# Fitting an antibody to a thioredoxin-like protein

The target, a thioredoxin-like protein from Rubritalea, poses a problem of mixed chemistry. Acidic and basic side chains lie among leucines and exposed backbone, across strands, loops and the end of a helix. A binder must cover the nonpolar patches while accommodating charges that are costly to remove from water.

Target sequence: MNIIKKLSITLFALLAFSGISLAGDGWMTNIEQALAKAKTSKKPVMVEFTGSDWCPPCIRMHKQVFSKDEFLKKASKGFILVKIDIPNGNKDLRAKNEPVLQKHKVRGVPTVIVFSPEGTELDRFTASSYPDVKSFLAKLKESLKS

Starting antibody Fv: VH: QVQLQQSDAELVKPGASVKISCKASGYTLTQSLMHWAKQKPEQGLEWIGYIIVDSGATKYNEKFKGKATLTADKSSSTAYMQLNSLTSEDSAVYFCKRSRSSHWGQGTTLTVSS VL: DIQMTQSPASLSVSVGETVTITCRASENIINFLAWYQQKQGKSPQLLVYAASFLEDGVPSRFSGSGSGTQYSLKINSLQSEDFGSYYCQHYYKLPYTFGGGTRLEIK

Predicted starting complex, target first:
């Protein structure tokens, strides 16, 4: 492997571990990488399971909550944000992520799972039950109850 | 209002098994974890484990693996805990608790007596 | 396992006094700590979660504080309904464990 290929592999591995910019909006896309980051940053993890191009309540949640600057600013202070998407229009991404839903026993979308910094599941809920930024942030705070 | 109703007190012989139920009722907007805890008279509480009622996924305190088995019936919103190979050390009050709830089930008293 | 050392084990006080109950964790639990109240013959009830957040409906005379390995529950101006047992619990990593409890009695 030449020097250029070694540098590219190392840089890609570092970006994959940090993970946060791969979604382009402050969301990570890999739960295991997020959990590793959570242990060091001492932050809980919020994972959104979604069907971005076919699930009507998922599309509404994106428009009304997850794309809002107020949500992103406030939620990222307290949580590592992860998006696990199973779109119809991107078969490679869907194939990558469907086993992740199975592993976490996610039966439908939009589902949120909250993990402790050590990776223990604290809460899971239907995201569309909290259809605005205020109610969703209140639910995230509640997810940290015992 | 969410309420947790546990099954009645049990008096059993050593070596038997018992299955304690915990039925959730009332309005809820979210899926949640059902925790189980043990409290012996004049002693502290011990966490047994939890189950995710919708999926059946479980986590156990290692101390209770083999002793306790957690199951759930999603359609009736009921969680169950089976306790096997009972001894007098299993005599206690057992509680269920939904995550993020201020209230627990009322408790089920188990007495294991020769 | 994370050990929770709760003190005092019992406390005899009068109505109107201020009480502090402490829990020490054997390792950093980063505020994943709850406080419960239990009346004799009743189920525990959540008072405080995440070290310092008061559960809805809990009187403001209760407060939780602390970080790292050291946590406290404070009850200002104790009322007659506050007598009973108190437990801390961490929920940072499995297994979850409880403190040994504090029995709060009328002097």

All structures and binding effects here are computational predictions, with no experimental measurements behind them. The prefixes H: and L: mark the binder's heavy and light chains, and unprefixed residues belong to the target. Numbering runs sequentially along each chain. Each design is built from and compared with the reference, the best design so far.

## CDR-H2 and the light-chain loops

Problem: Is binding lost with asparagine in place of H:Ser55 and leucine in place of L:Tyr92?

Solution: No, a large gain is predicted, and both substitutions enter the reference. In CDR-H2, serine rested against Lys105; asparagine hydrogen-bonds to that residue's backbone and reaches Arg107. In CDR-L3, leucine gives up tyrosine's hydrogen bond to Glu118, keeps the backbone bond to Ser116 and meets Pro117, a suitable nonpolar partner. Elsewhere, H:Gln31 gains a hydrogen bond to Thr111, and H:Ser99 to Asp123. Neither substitution can be credited alone.

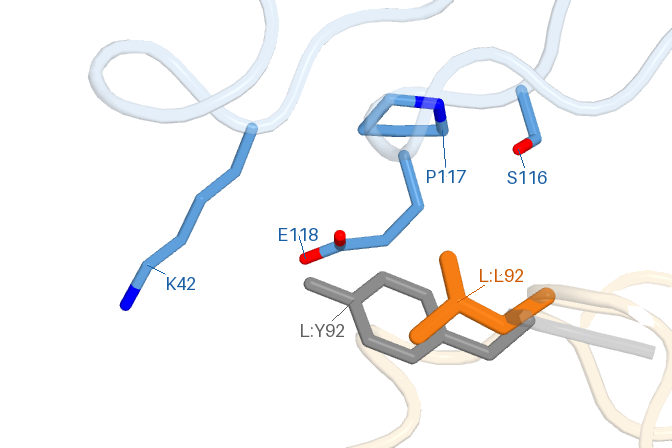
Leucine (orange) in place of L:Tyr92 (gray), with target Lys42, Ser116, Pro117 and Glu118 in blue. Throughout, dashed lines are the polar contacts of just the one model drawn; only those that persist from model to model count as bonds in the text.

Problem: How does isoleucine in place of L:Tyr91 look for binding?

Solution: Poor; predicted binding deteriorates. This CDR-L3 tyrosine lies along Leu144, Lys145 and Ser146 and hydrogen-bonds to the Leu144 backbone. Isoleucine reaches only Ser146, which loses its bond to L:Tyr36. The target's tail appears to favor a broad ring bearing a hydroxyl.

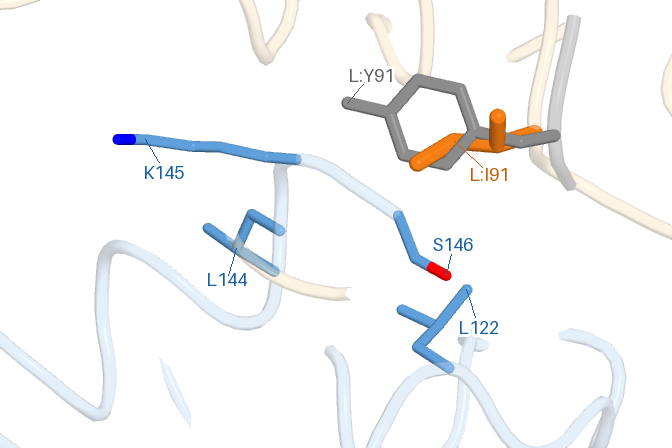
Isoleucine in place of L:Tyr91, with target Leu122, Leu144, Lys145 and Ser146.

Problem: Determine whether binding rises with asparagine in place of L:Phe32 and alanine in place of L:Leu94.

Solution: No, it is predicted to fall sharply, and no reliable complex emerges. In the reference, the CDR-L1 phenylalanine covers Ser116, Pro117 and Leu122, while the CDR-L3 leucine meets Thr120. Both substitutions remove nonpolar surface, a plausible cause, though their shares are unknown.

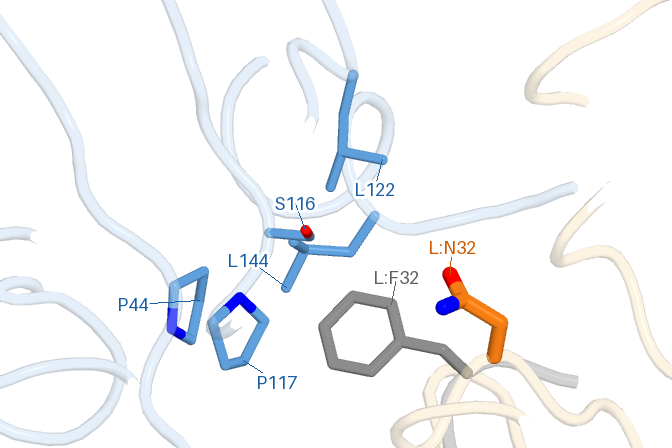
Asparagine in place of L:Phe32, with target Pro44, Ser116, Pro117, Leu122 and Leu144.

Problem: How would glutamate in place of H:Asp54 and arginine in place of L:Leu94 change the interaction?

Solution: They would be expected to weaken it greatly. The backbone of H:Asp54 bonded to Arg107, whereas glutamate makes no lasting contact. Arginine only grazes Thr120, where leucine sat, and H:Gln31 loses its bonds to Thr111 and Thr126. Either longer side chain may fit poorly.

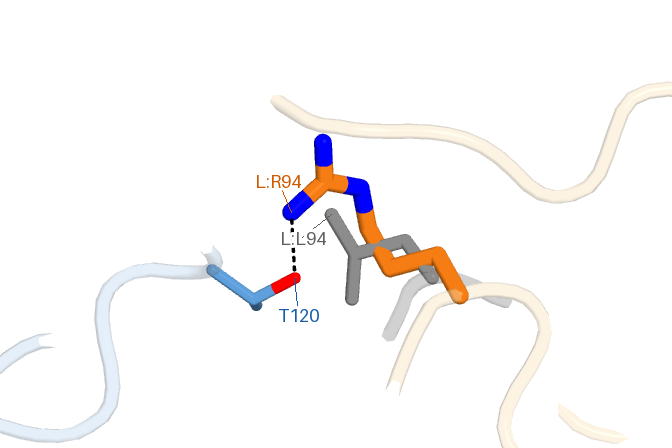
Arginine in place of L:Leu94, with target Thr120.

Problem: Does asparagine in place of H:Ala57 impair binding?

Solution: Yes, modelled binding is impaired. Asparagine settles against Lys105, which this CDR-H2 alanine hardly reached. However, H:Gln31 loses its bonds to Thr111 and Thr126, and H:Leu33 leaves Asp123. The local gain seems to cost more in the neighboring loop.

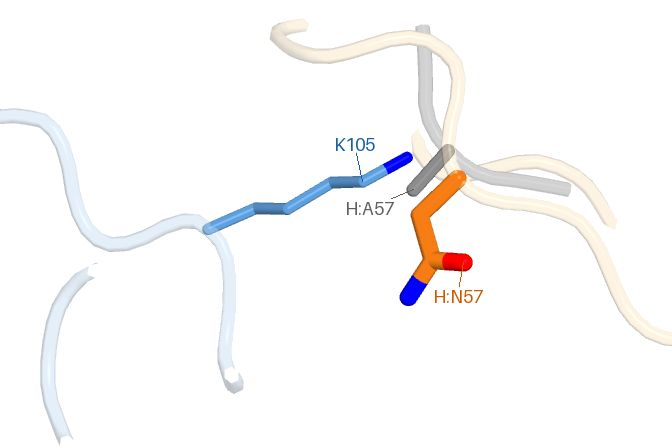
Asparagine in place of H:Ala57, with target Lys105.

## Around the target's strand and tail

Problem: Is a design with valine in place of H:Leu33 and phenylalanine in place of L:Tyr91 worth synthesizing for tighter binding?

Solution: No, it is predicted to bind far worse, and its placement is uncertain. Valine shortens the CDR-H1 side chain that lay against Glu121 and Asp123. Phenylalanine lacks a hydroxyl to offer the Leu144 backbone. Either conservative change could be responsible.

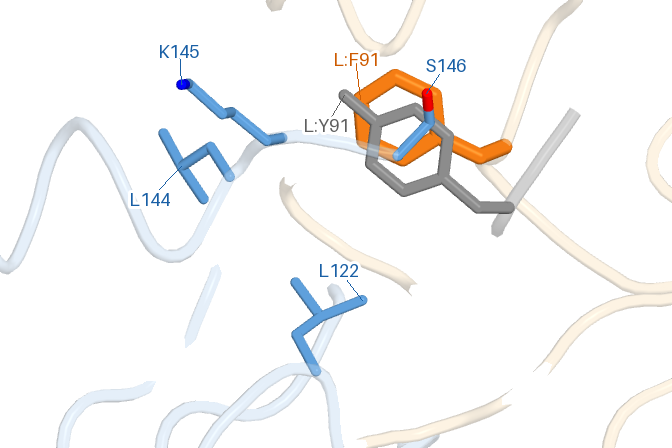
Phenylalanine in place of L:Tyr91, with target Leu122, Leu144, Lys145 and Ser146.

Problem: Is binding lost with aspartate in place of L:Leu92?

Solution: Yes, computed binding declines steeply. The backbone still bonds to Ser116 and also bonds to Thr120, but leucine's contact with Pro117 disappears, and a carboxylate now sits beside Glu118. Repulsion between the negative charges probably outweighs the backbone bonding.

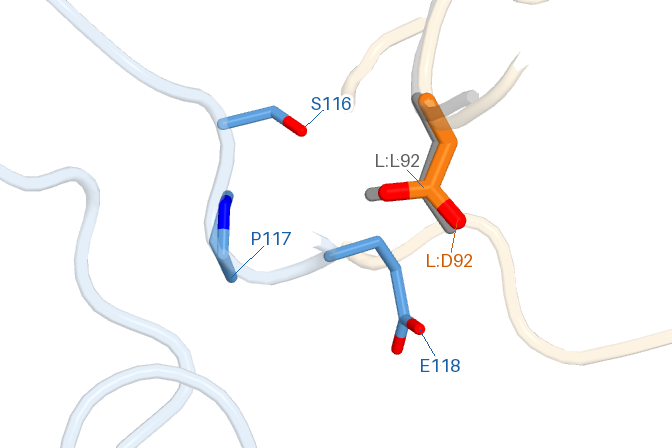
Aspartate in place of L:Leu92, with target Ser116, Pro117 and Glu118.

Problem: How do tryptophan in place of H:Arg100 and isoleucine in place of L:Tyr91 look for binding?

Solution: Very poor; predicted binding deteriorates greatly, with no dependable bound arrangement. The CDR-H3 arginine formed a salt bridge with Asp123 and lay against Lys139 and Glu142. Isoleucine alone gave up tyrosine's hold on Leu144 and Lys145 at a smaller cost, so tryptophan probably adds harm, perhaps through bulk.

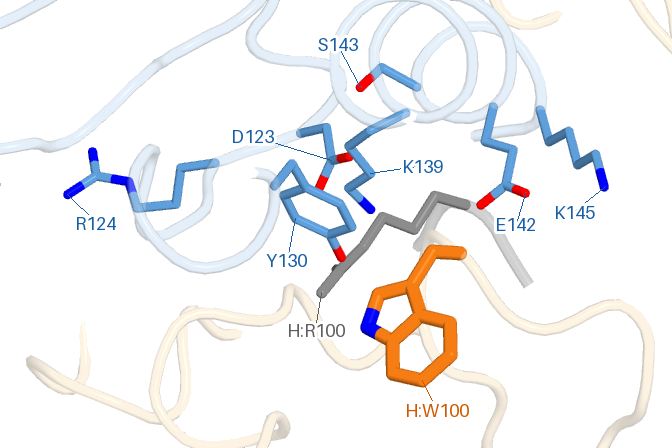
Tryptophan in place of H:Arg100, with target residues including Asp123, Lys139 and Glu142.

Problem: Determine whether binding rises with serine in place of L:Ile30.

Solution: No, it falls in the prediction. Both residues touch Lys42 from CDR-L1, so the local contact does not explain the result. Farther away, H:Gln31 loses Thr111 and H:Leu33 loses Glu121 and Asp123, which may contribute.

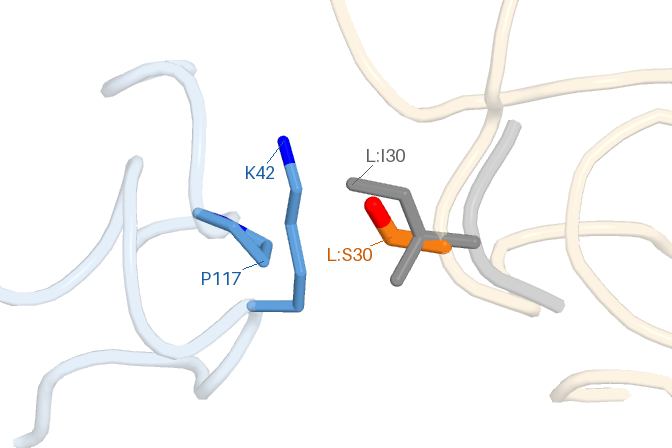
Serine in place of L:Ile30, with target Lys42 and Pro117.

## The heavy-chain loops and their neighbors

Problem: How would valine in place of H:Tyr50 and leucine in place of H:Arg100 change the interaction?

Solution: They would weaken it severely, according to a prediction that leaves the binding geometry unresolved. The CDR-H2 tyrosine only brushed Glu121, but its ring may support nearby loops. Leucine would put nonpolar bulk among charges without arginine's salt bridge. These effects cannot be separated.

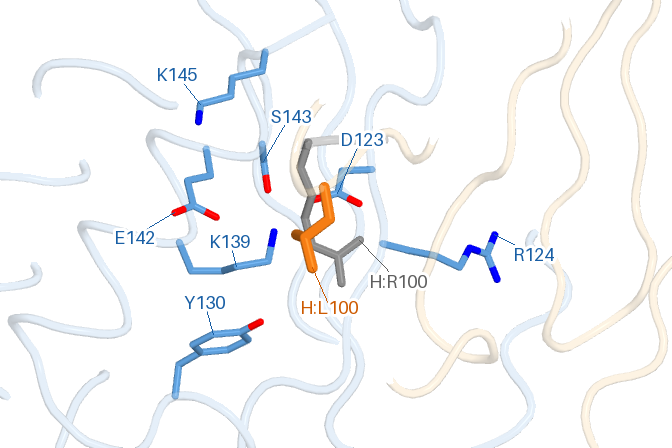
Leucine in place of H:Arg100, overlaid on the reference pose, with target residues including Asp123, Lys139 and Glu142.

Problem: Do phenylalanine in place of H:Ser99 and glycine in place of L:Tyr91 impair binding?

Solution: Yes, predicted binding is heavily impaired, and the new contacts cannot be assigned reliably. Phenylalanine's side chain cannot hydrogen-bond to Asp123 as the CDR-H3 serine can, and glycine has no ring to lay along the target's tail. Both losses may matter.

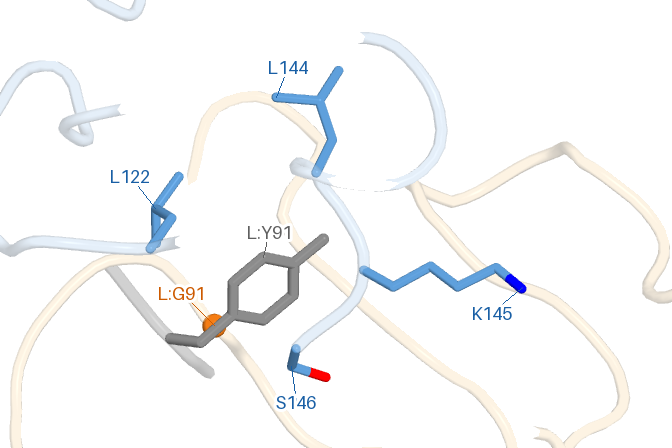
Glycine in place of L:Tyr91, with target Leu122, Leu144, Lys145 and Ser146.

Problem: Is a design with glycine in place of H:Leu33 worth synthesizing for tighter binding?

Solution: No, it is expected to bind much worse. Glycine keeps none of leucine's contact with Glu121 and Asp123. The binder shifts, and H:Gln31 parts from Thr111, Phe125 and Thr126, suggesting that leucine helps seat CDR-H1 against the strands.

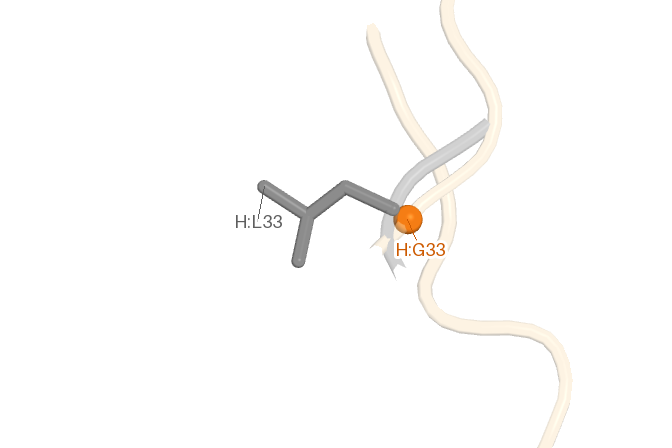
Glycine in place of H:Leu33, with the old binder overlaid on the new pose and no target residue near enough to draw.

Problem: Is binding lost with glycine in place of H:Arg100?

Solution: No, predicted binding improves, and this design becomes the reference. The salt bridge to Asp123 goes, but so does the positive charge beside Lys139. Glycine merely skims this patch, while H:Ser99 settles against Asp123 and L:Tyr49 reaches Leu144. Relief from repulsion and crowding may be worth more than the salt bridge.

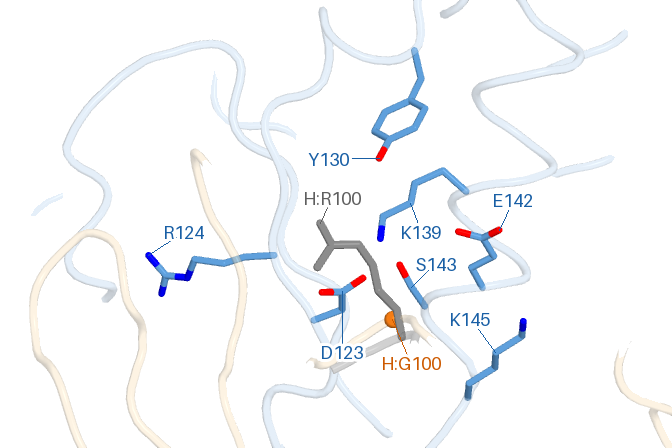
Glycine in place of H:Arg100, with target residues including Asp123, Lys139, Glu142 and Ser143.

## The target's terminal helix and adjoining surface

Problem: How do valine in place of H:Ile52 and arginine in place of L:Tyr49 look for binding?

Solution: Poor; computed binding deteriorates. In CDR-H2, valine preserves isoleucine's contact with Arg124. In the light-chain framework, arginine loses tyrosine's contact with Leu144 and brings positive charge to Lys141 and Lys145. That mismatch is plausible, but valine may also contribute.

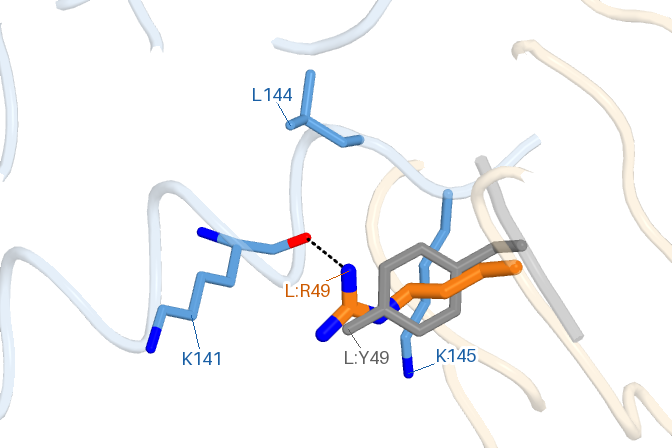
Arginine in place of L:Tyr49, with target Lys141, Leu144 and Lys145.

Problem: Determine whether binding rises with phenylalanine in place of both H:Gly100 and L:Tyr49.

Solution: No, a large fall is predicted. H:Phe100 presses against Asp123 and Glu142, which glycine scarcely met, while H:Ser99 loses its bond to Asp123. L:Phe49 keeps Lys141 and Lys145 but loses Leu144. Renewed crowding at CDR-H3 fits the earlier results, although the missing tyrosine hydroxyl could matter too.

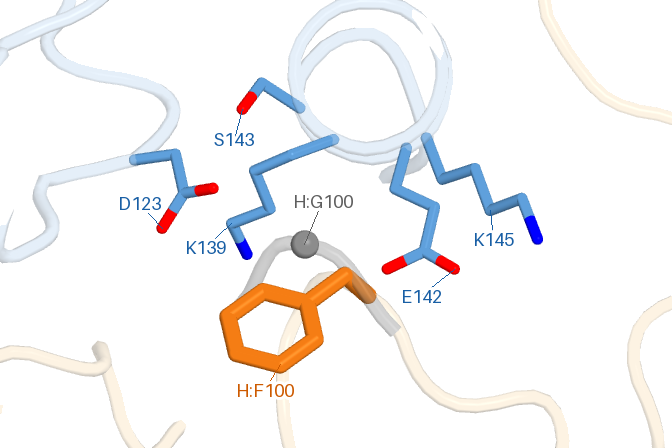
Phenylalanine in place of H:Gly100, with target residues including Asp123, Lys139 and Glu142.

Problem: How would glutamate in place of H:Ser99 and serine in place of L:Leu92 change the interaction?

Solution: They would be expected to weaken it greatly, and no trustworthy complex is obtained. Glutamate may repel Asp123, the hydrogen-bond partner of H:Ser99, while serine offers less surface than leucine laid against Glu118.

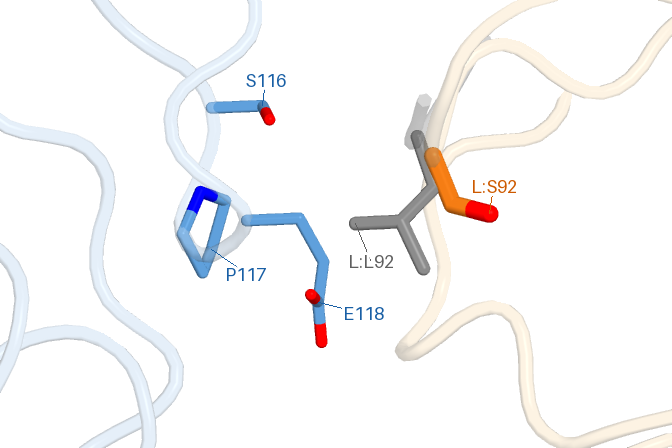
Serine in place of L:Leu92, overlaid on the reference pose, with target Ser116, Pro117 and Glu118.

## The whole interface

The best design carries asparagine in place of H:Ser55, glycine in place of H:Arg100 and leucine in place of L:Tyr92. It is predicted to bind far better than the starting antibody, through a confidently modelled interface.

Final sequence: VH: QVQLQQSDAELVKPGASVKISCKASGYTLTQSLMHWAKQKPEQGLEWIGYIIVDNGATKYNEKFKGKATLTADKSSSTAYMQLNSLTSEDSAVYFCKRSGSSHWGQGTTLTVSS VL: DIQMTQSPASLSVSVGETVTITCRASENIINFLAWYQQKQGKSPQLLVYAASFLEDGVPSRFSGSGSGTQYSLKINSLQSEDFGSYYCQHYLKLPYTFGGGTRLEIK

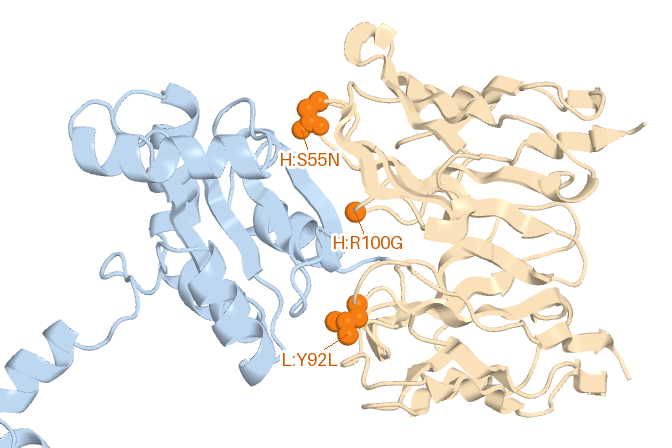
The final complex, with the target pale blue, the binder pale orange and side chains that differ from the start as orange spheres.

On the light chain, the predictions favor aromatic coverage: L:Tyr91 along the tail with its hydrogen bond to Leu144 and, on evidence from paired substitutions, L:Tyr49 against the helix end and L:Phe32 over Pro117 and Leu122. Aliphatic side chains suit the target's loops, as with L:Ile30, L:Leu92 and L:Leu94.

On the heavy chain, they favor H:Leu33 against Glu121 and Asp123, minimal bulk at H:Gly100, and neutral hydrogen-bonding residues: H:Gln31 for Thr111 and Thr126, H:Asn55 for the Lys105 backbone, and H:Ser99 for Asp123.

They disfavor negative charge beside Glu118 and, less certainly, beside Asp123, as well as positive charge near the target's C-terminal lysines. They also argue against shrinking H:Leu33 or L:Tyr91, and against adding a local contact at the expense of the CDR-H1 hydrogen bonds.